The target is a bacterial DUF523 domain-containing protein.

Target sequence: MMVLISACLLGIRCRYDNKILKLEPSQKKIINNLIKHEVLIPVCPEQLGGLPTPRSPAKIIKNKVMNEQGIDVTQNFKNGAVQIVKLAKIFKIKTVYLKNSSPSCGKSGITTKNLRKLPVKIYHI

Starting antibody Fv, with its heavy chain (HC) and light chain (LC) each numbered sequentially: VH: QVQLVESGGGVVQPGRSLRLSCAASGFTFSSYPMHWVRQTPDRGLEWVAIIEQNPSRKFYADSVKGRFTISRDNYKNTLYLQMNSLRAEDTAVYFCARDPSVFRSKKDKEYWGQGTLVTVSS VL: DIQMTQSPSTLSASVGDRVTITCRASQSDPDFFAWYQQKPGKAPKLLIYKASTLYTGVPSRFSGSGSGTEFTLTISGLQPDDFVTYYCLQLLIPRTFGQGTKVEIK

Here is the predicted structure of the unmutated complex.
């Protein structure tokens, strides 16, 4: 079965700081099991939305996504979320694993909000 | 200790070019976005430009777009401002600054250089 | 661009007075807002950030308030060193300063 996963959880250099994410033991167990049993499609919504790596970190503030320099990156985040939804539809995705604590992939993130419009199960890890 | 030292100011004729430098020390330069801010007695402070840690990400005030270019050399710990097609209204003291983020914590510190004077006159 | 209107341009006061400086933004700001003090011949010094948070080492007689489009700096009990110029700054890119308020001794 095909599963969408935040690319940084697989060690891909797509984080805002250009660092490889250090996984906790519980995260490693989940990801190793997914690698063994599923076909993984790695995605980074912020890169798909046109933001580079590295980039300034961002936060959701009111109705907008602002980076630490005071630049509005809301449209970049929305565009990335649209691409993730498109991928989920093309590959008939039923399960998505997203990095927690992120303005795109977190529980309140822009990508999460858009994915909730689909019949998909979302895990934040 | 953190230091920011501007240089390259001077007197130039309208339409000419000038390049300002800002030498940084006492911190990991490549980890911080950097700004240029200018000041005149009659117009006060005016933000000019920012360059992010990724040198390809640059943003300008409308008053300087298309004429000024901000750049950085992370190996030399130096910030630059290339000023082309200079006008009389560009006459100002130019400061470089390491501003804290808008998400600022109590531990973030703000640093400014001493400023360098640019005079554009015939 | 967010335009800032700072008032008054000049303020006459005596040592010990309480004074208030106001900035109005042309658009709502998510409290990414700062106040600066500047002495002649020196770089600006940060006083207040996030609209109301005092910067490290700044005396408690300085305070900031406001949200949305109206922001205020208050100086309670003016001291001799406070008779200088003050600027507000909104920090969304492109950043914009207020026009400045010169506080003069009466």
């Amino acid at each position: 079965m095909m599963v969408l996963i935040s690319a940084c959880l697989l060690g891909i250099r797509c984080r805002y700081d250009n660092k490889i994410l250090k996984l906790e033991p519980s995260q490693k167990k989940i990801i190793n099991n997914l690698i063994k049993h599923e076909v993984l499609i790695p995605v980074c919504p912020e890169q798909l939305g046109g933001l580079p790596t590295p980039r300034s970190p961002a936060k959701i503030i009111k109705n907008k996504v602002m980076n630490e320099q005071g630049i509005d990156v809301t449209q970049n985040f929305k565009n990335g979320a649209v691409q993730i939804v498109k991928l989920a539809k093309i590959f008939k995705i039923k399960t998505v694993y997203l990095k927690n604590s992120s303005p795109s992939c977190g529980k309140s993130g822009i990508t999460t909000k858009n994915l909730r419009k689909l019949p998909v199960k979302i895990y934040h890890i | 200790q953190v230091q920011l030292v501007e240089s390259g100011g001077g007197v130039v004729q309208p339409g000419r070019s000038l390049r300002l430098s800002c030498a940084a020390s006492g911190f990991t330069f490549s980890s911080y976005p950097m700004h240029w801010v200018r000041q005149t007695p009659d117009r006060g402070l005016e933000w000019v430009a920012i360059i992010e840690q990724n040198p390809s990400r640059k943003f300008y005030a409308d008053s300087v777009k298309g004429r000024f270019t901000i750049s950085r050399d992370n190996y030399k710990n130096t910030l630059y401002l290339q000023m082309n097609s200079l006008r009389a209204e560009d006459t100002a003291v130019y400061f470089c600054a390491r501003d804290p983020s808008v998400f600022r914590s109590k531990k973030d510190k703000e640093y400014w250089g001493q400023g360098t004077l640019v005079t554009v006159s015939s | 661009d967010i335009q800032m209107t700072q008032s008054p341009s000049t303020l006459s006061a005596s040592v010990g007075d309480r004074v208030t400086i106001t900035c109005r933004a042309s658009q709502s700001d998510p409290d990414f807002f700062a106040w600066y003090q500047q002495k002649p011949g020196k770089a600006p010094k940060l006083l207040i950030y996030k609209a109301s948070t005092l910067y490290t080492g700044v005396p408690s007689r300085f305070s900031g308030s406001g949200s949305g489009t109206e922001f205020t700096l208050t100086i309670s009990g003016l001291q001799p060193d406070d008779f200088v110029t003050y600027y507000c700054l909104q920090l969304l890119i492109p950043r914009t300063f207020g026009q400045g308020t010169k506080v003069e001794i009466k």

All the structures and outcomes described here come from computation, and none has been measured in an experiment.

## Design 1: HC N54Y and LC I93G

With HC N54Y and LC I93G, the antibody is about as likely to bind, by the model, as the starting design, which remains the reference. In CDR-L3, LC Ile93 forms a backbone-to-backbone hydrogen bond with target Gly70 and packs against target Gly70 and Ile71. Glycine loses these interactions and only brushes target Met66 and Gly70. In CDR-H2, HC Asn54 grazes target Pro52, Thr53 and Pro54, and the larger tyrosine grazes just Pro52.

Elsewhere, HC Ile50 and HC Val102 stop packing against target Gln69 and Glu68, respectively. Meanwhile HC Gln53 settles against target Pro54, and LC Asp31 gains a salt bridge to target Lys59. The gains may offset the losses.

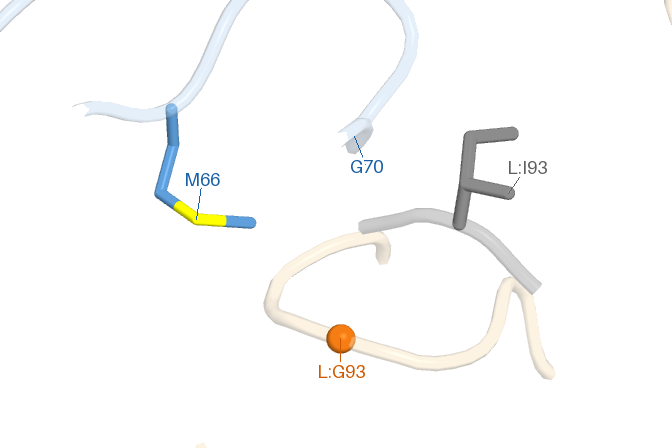
LC I93G near target Met66 and Gly70, with the old binder laid onto the new pose; the old side chain is gray, the new one orange and the target's residues blue. Each close-up shows one of several predicted models, with close polar atoms joined by dashes; the text goes by what most predictions agree on, which may be fewer bonds.

## Design 2: HC V102F and LC R95E

The pairing of HC V102F with LC R95E is computed to be unfavorable. In the reference, HC Val102 of CDR-H3 packs against target Glu68, and their backbones share a hydrogen bond. LC Arg95 lightly touches target Gln69.

The model cannot place the variant with confidence, so its contacts are unknown. A rigid phenyl ring might crowd the backbone pairing, or reversing the charge at LC 95 might disturb the surroundings of target Gln69. Neither replacement is kept.

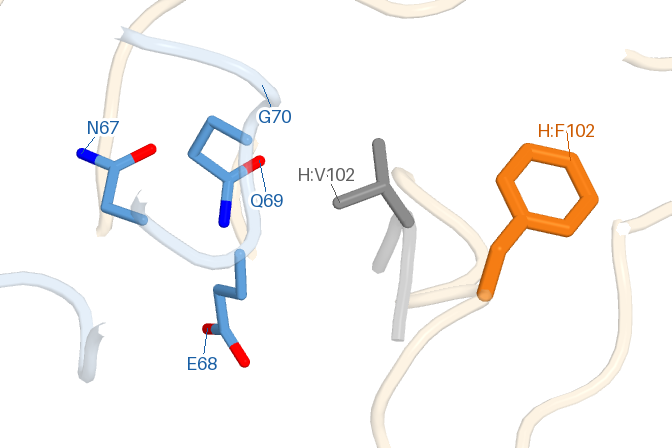
HC V102F beside target Asn67, Glu68, Gln69 and Gly70, with the variant laid onto the earlier design's pose.

## Design 3: HC P33T and LC F32A

Combining HC P33T and LC F32A makes the antibody less likely to bind, by the model, and the reference is unchanged. HC Pro33 of CDR-H1 rests against target Gln69, while LC Phe32 of CDR-L1 covers target Ile61 and Met66.

No reliable pose emerges for the variant. Alanine lacks the ring that covers those hydrophobic side chains, and threonine gives up proline's backbone constraint while adding a polar group. Either could account for the decline.

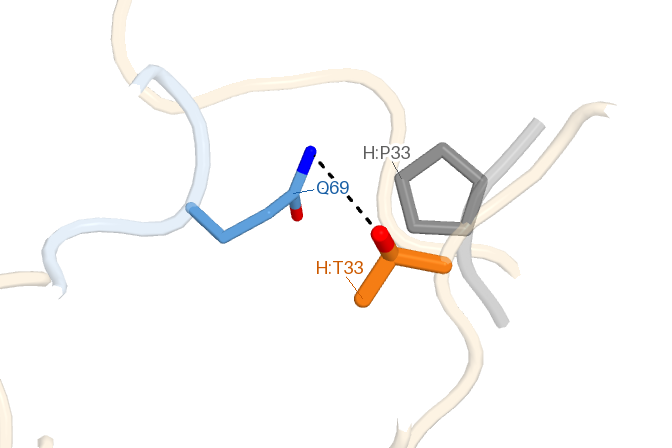
HC P33T next to target Gln69.

## Design 4: HC E52Q and LC L92R

HC E52Q together with LC L92R is computed to be strongly unfavorable, and both are discarded. HC Glu52, in CDR-H2, hydrogen-bonds to target Asn67 in the reference. LC Leu92 sits at the margin of target Met66 and Gly70.

The variant's position on the target is uncertain. Glutamine keeps the size of glutamate but loses the charge and turns an acceptor into a donor, which may suit this polar site poorly. Arginine, for its part, brings a long, charged side chain to a largely nonpolar spot.

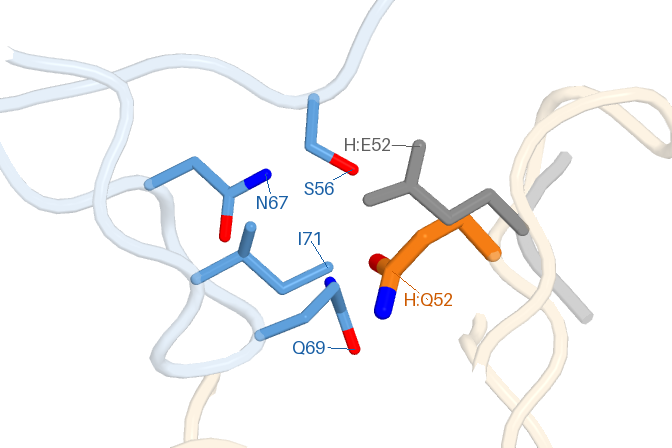
HC E52Q among target Ser56, Asn67, Gln69 and Ile71, with the variant laid onto the earlier design's pose.

## Design 5: HC E52N and LC F32Y

A design carrying HC E52N and LC F32Y is much less likely to bind, by the model. It yields no dependable pose, and the reference stands. Asparagine is neutral and shorter than HC Glu52, so it may not reach target Asn67. Tyrosine preserves the ring of LC Phe32 but adds a hydroxyl, which may find neither room nor a partner near target Ile61 and Met66.

Both amides at HC 52 accompany large declines, suggesting that the carboxylate matters, although each comes with a second replacement.

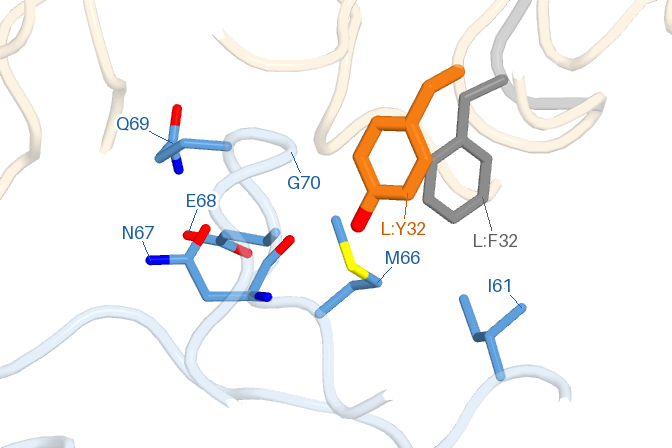
LC F32Y near target Ile61 and the stretch from Met66 to Gly70, with the variant laid onto the earlier design's pose.

## Design 6: HC N54R and HC F103L

Here HC N54R joins HC F103L, and the result is computed to be highly unfavorable. HC Phe103 of CDR-H3 lies across target Ala58, Lys59, Asn67 and Glu68, whereas HC Asn54 only skims the target loop at Pro52 to Pro54.

Without a trustworthy pose, the cause is a matter of inference. Leucine is hydrophobic but lacks the broad, flat face of phenylalanine, and it probably cannot cover the same surface. The added charge and bulk of arginine may also contribute. Neither replacement is retained.

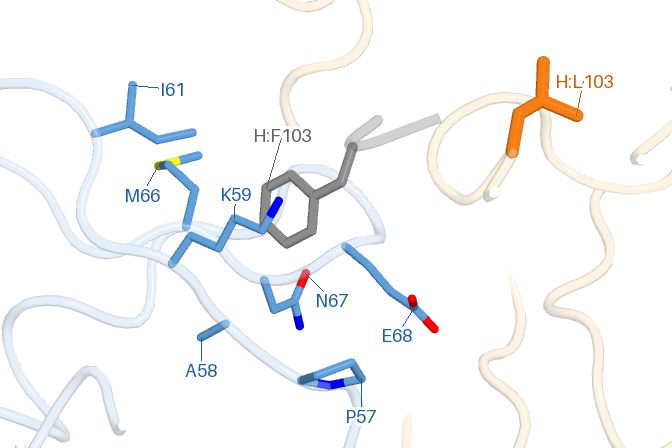
HC F103L with target Pro57 to Lys59, Ile61 and Met66 to Glu68, the variant laid onto the earlier design's pose.

## Design 7: HC F103L and LC I93N

When HC F103L is paired with LC I93N, the antibody is far less likely to bind, by the model, and the starting design is still the reference. The variant again has no well-defined pose. Besides the loss of the HC Phe103 ring, a polar amide replaces the LC Ile93 side chain that packs against target Gly70 and Ile71.

Glycine at LC 93 is tolerated in design 1, so losing isoleucine need not be costly in itself. Suspicion falls more on HC F103L, though asparagine may carry its own penalty.

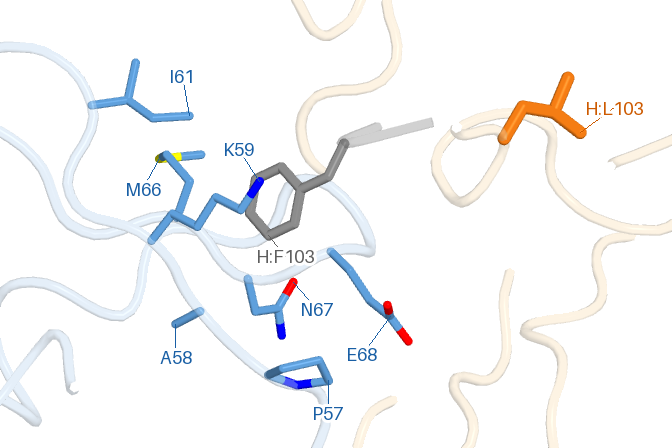
HC F103L facing target Pro57 to Lys59, Ile61 and Met66 to Glu68, with the variant laid onto the earlier design's pose.

## Design 8: LC D29N and LC I93P

The replacements LC D29N and LC I93P are computed to be unfavorable as a pair, and they are dropped. LC Asp29 of CDR-L1 makes glancing contact with target Lys62, and asparagine removes any charge attraction between them. Proline at LC 93 has no backbone NH and restricts the loop where it pairs with target Gly70, so it may impose an unsuitable shape. The predicted pose is too uncertain to confirm either idea.

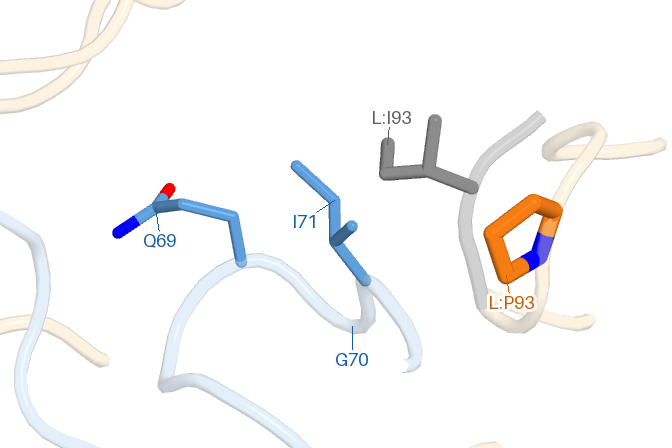
LC I93P beside target Gln69, Gly70 and Ile71, with the variant laid onto the earlier design's pose.

## Design 9: HC P33M and HC N54S

HC P33M with HC N54S leaves the antibody less likely to bind, by the model, so the reference holds. Methionine puts a long, flexible chain where compact HC Pro33 meets target Gln69. Serine shortens HC Asn54, which has little contact to lose.

The model finds no convincing placement for this variant. Since designs 3 and 9 both decline, proline's shape or rigidity may be useful at HC 33.

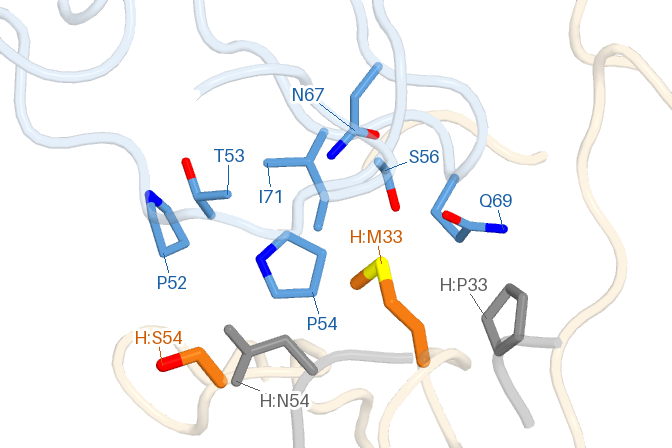
HC P33M and HC N54S with target Pro52 to Pro54, Ser56, Asn67, Gln69 and Ile71.

## Design 10: LC D31E and LC L91K

Introducing LC D31E and LC L91K is computed to be strongly favorable, and this design becomes the reference. LC Asp31 has no stable contact with the target in the starting design. Glutamate, longer by a methylene group, forms a salt bridge with target Lys59 and packs against target Ile61. LC Lys91, like the leucine before it, only brushes target Gln69 and Gly70.

LC Phe32 also gains packing against target Glu68, while HC Val102 loses it, and HC Gln53 now meets target Pro54. The contacts point toward the reach of glutamate as an explanation, but its effect is not separated from that of lysine.

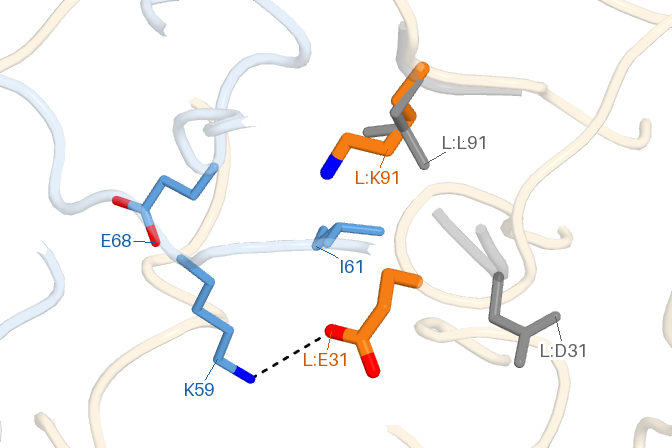
LC D31E and LC L91K with target Lys59, Ile61 and Glu68, the old binder laid onto the new pose.

## Design 11: HC F59H and HC P100G

Adding HC F59H and HC P100G is computed to be roughly neutral, and design 10 remains the reference. In CDR-H2, histidine packs against target Ile71 as HC Phe59 does, so a smaller, more polar ring appears adequate. In CDR-H3, HC Pro100 has no lasting target contact, and glycine just grazes target Gln69.

The hydrogen bond from HC Glu52 to target Asn67 disappears without an evident net cost. That bond alone may therefore not explain designs 4 and 5.

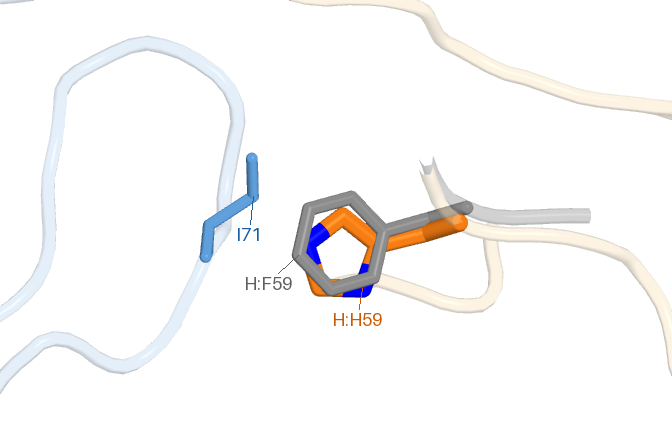
HC F59H against target Ile71.

## Design 12: HC Q53T and LC E31L

With HC Q53T and LC E31L, the antibody is less likely to bind, by the model, and neither is carried forward. In the reference, HC Gln53 of CDR-H2 packs against target Pro54 and Arg55. The shorter threonine barely reaches Pro54. Leucine at LC 31 keeps the packing against target Ile61 but cannot form the salt bridge to target Lys59.

A close approach between the like charges of LC Lys50 and target Lys59 also vanishes, but any relief seems insufficient. The decline plausibly reflects the lost salt bridge, the lost packing, or both.

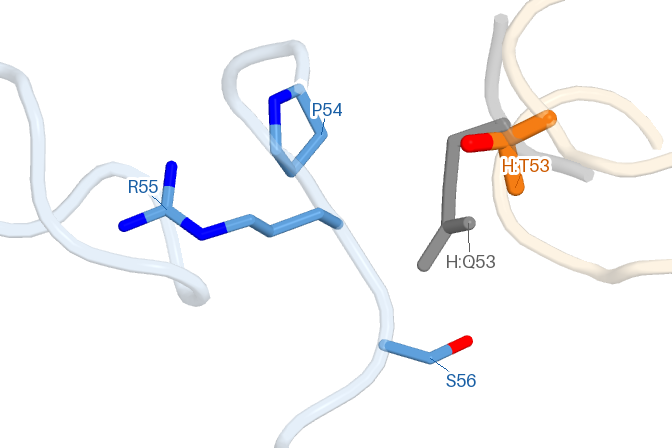
HC Q53T near target Pro54, Arg55 and Ser56.

## Design 13: LC L92I and LC I93V

The neighboring replacements LC L92I and LC I93V make the antibody more likely to bind, by the model, and both enter the reference. LC Ile92 lightly touches target Met66 and Gly70, as leucine does. LC Val93 retains the backbone hydrogen bond with target Gly70 and the packing against target Gly70 and Ile71.

The unchanged contacts do not explain the gain. Adjacent beta-branched residues may favor an extended backbone suited to this pairing, but that is conjecture.

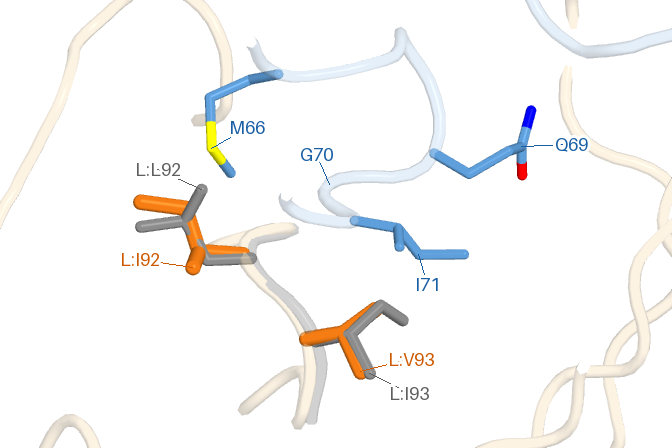
LC I93V and LC L92I with target Met66, Gln69, Gly70 and Ile71.

## Design 14: HC N54S and HC V102L

The combination of HC N54S and HC V102L is computed to be favorable, and it gives a new reference. Serine packs against target Pro52, as HC Asn54 does by this stage. Leucine keeps the backbone hydrogen bond that HC Val102 makes to target Glu68 and restores the packing lost in design 10.

A somewhat longer aliphatic chain may fit here better than the rigid ring of design 2, although the gain belongs to the pair. Serine's presence in this design also makes HC P33M the likelier source of the decline in design 9.

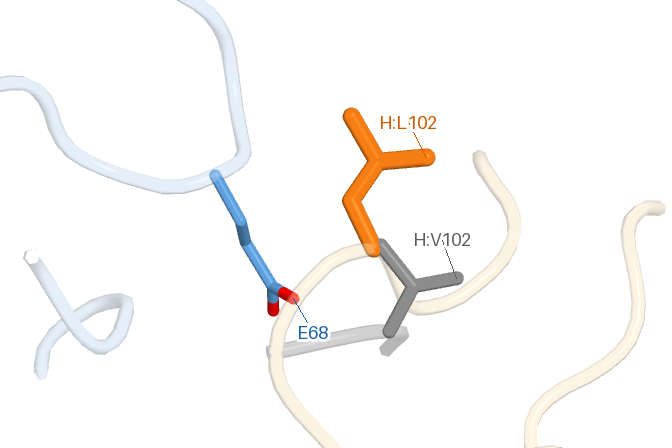
HC V102L against target Glu68.

## Design 15: HC R57L and HC F103L

By the model, HC R57L with HC F103L is less likely to bind, and the reference does not change. Leucine at HC 57, in CDR-H2, packs against target Pro52 just as arginine does. HC Phe103 in the reference covers target Pro57, Ala58, Lys59, Asn67 and Glu68. Its leucine replacement keeps a backbone hydrogen bond to Glu68 but packs only against Pro57.

HC Glu52 shifts its hydrogen bond from target Asn67 to Ser56, and HC Ser101 gains one to target Glu68. HC Ile50 loses its packing with target Ile71, as does HC Arg104 with target Tyr16. The shrunken footprint at HC 103 is the likeliest cause, consistent with designs 6 and 7, although F103L is never tested alone.

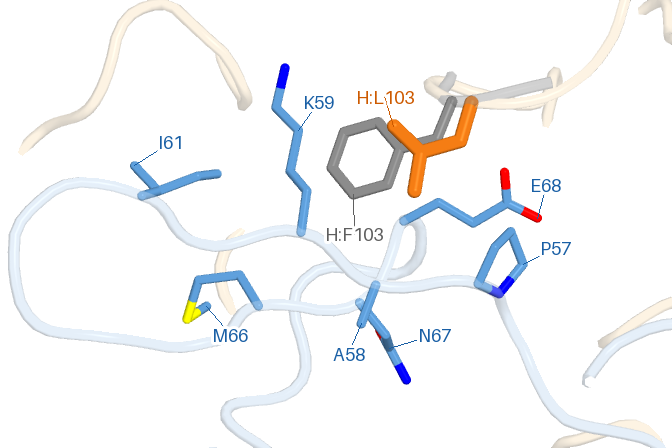
HC F103L with target Pro57 to Lys59, Ile61 and Met66 to Glu68.

## The resulting antibody

Design 14 is the best overall. It carries HC N54S and V102L with LC D31E, L91K, L92I and I93V. By the model, it is far more likely to bind than the starting design, and its interface is predicted with confidence.

Final sequence: VH: QVQLVESGGGVVQPGRSLRLSCAASGFTFSSYPMHWVRQTPDRGLEWVAIIEQSPSRKFYADSVKGRFTISRDNYKNTLYLQMNSLRAEDTAVYFCARDPSLFRSKKDKEYWGQGTLVTVSS VL: DIQMTQSPSTLSASVGDRVTITCRASQSDPEFFAWYQQKPGKAPKLLIYKASTLYTGVPSRFSGSGSGTEFTLTISGLQPDDFVTYYCLQKIVPRTFGQGTKVEIK

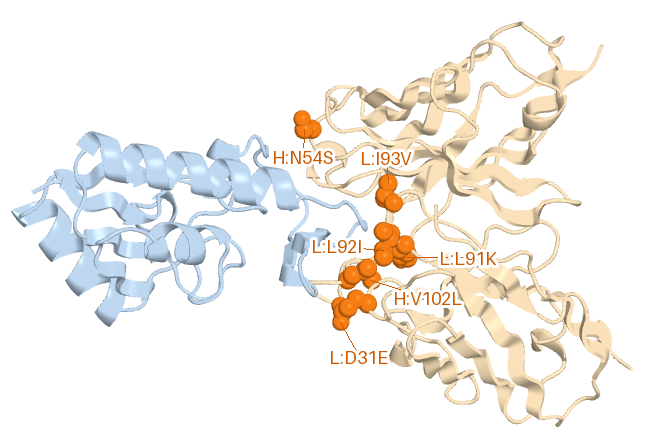
The whole final complex, with the target in pale blue, the binder in pale orange and the side chains that differ from the start as orange spheres.

## What the predictions favor

The modelled interface centers on the target's stretch from Met66 to Ile71. Backbone hydrogen bonds hold it through HC Leu102 and HC Phe103 at target Glu68, and through LC Val93 at target Gly70. Target Gln69 lies against HC Pro33 and HC Ile50, with hydrogen bonds from HC His35 and, to its backbone, from LC Arg95.

Around this core, the predictions favor phenylalanine at HC 103, spanning target Pro57 to Lys59, Asn67 and Glu68, and at LC 32, over target Ile61 and Met66. Medium-sized aliphatic side chains suit HC 102, LC 92 and LC 93. Acidic residues complement the target's lysines, with LC Glu31 reaching Lys59 and LC Asp29 pairing with Lys62. In CDR-H2, the favored designs keep glutamate at HC 52 near target Asn67 and glutamine at HC 53 along target Pro54 and Arg55. HC 54 and HC 59 appear more permissive.

The predictions argue against shrinking HC Phe103, replacing HC Pro33 or LC Phe32, and neutralizing HC Glu52 or the acidic residues of CDR-L1. They also discourage a bulky ring at HC 102, arginine at LC 92, asparagine or proline at LC 93, and a charge reversal at LC 95. Because every design changes two positions at once, these preferences are inferences, best supported where a pattern recurs with different partners.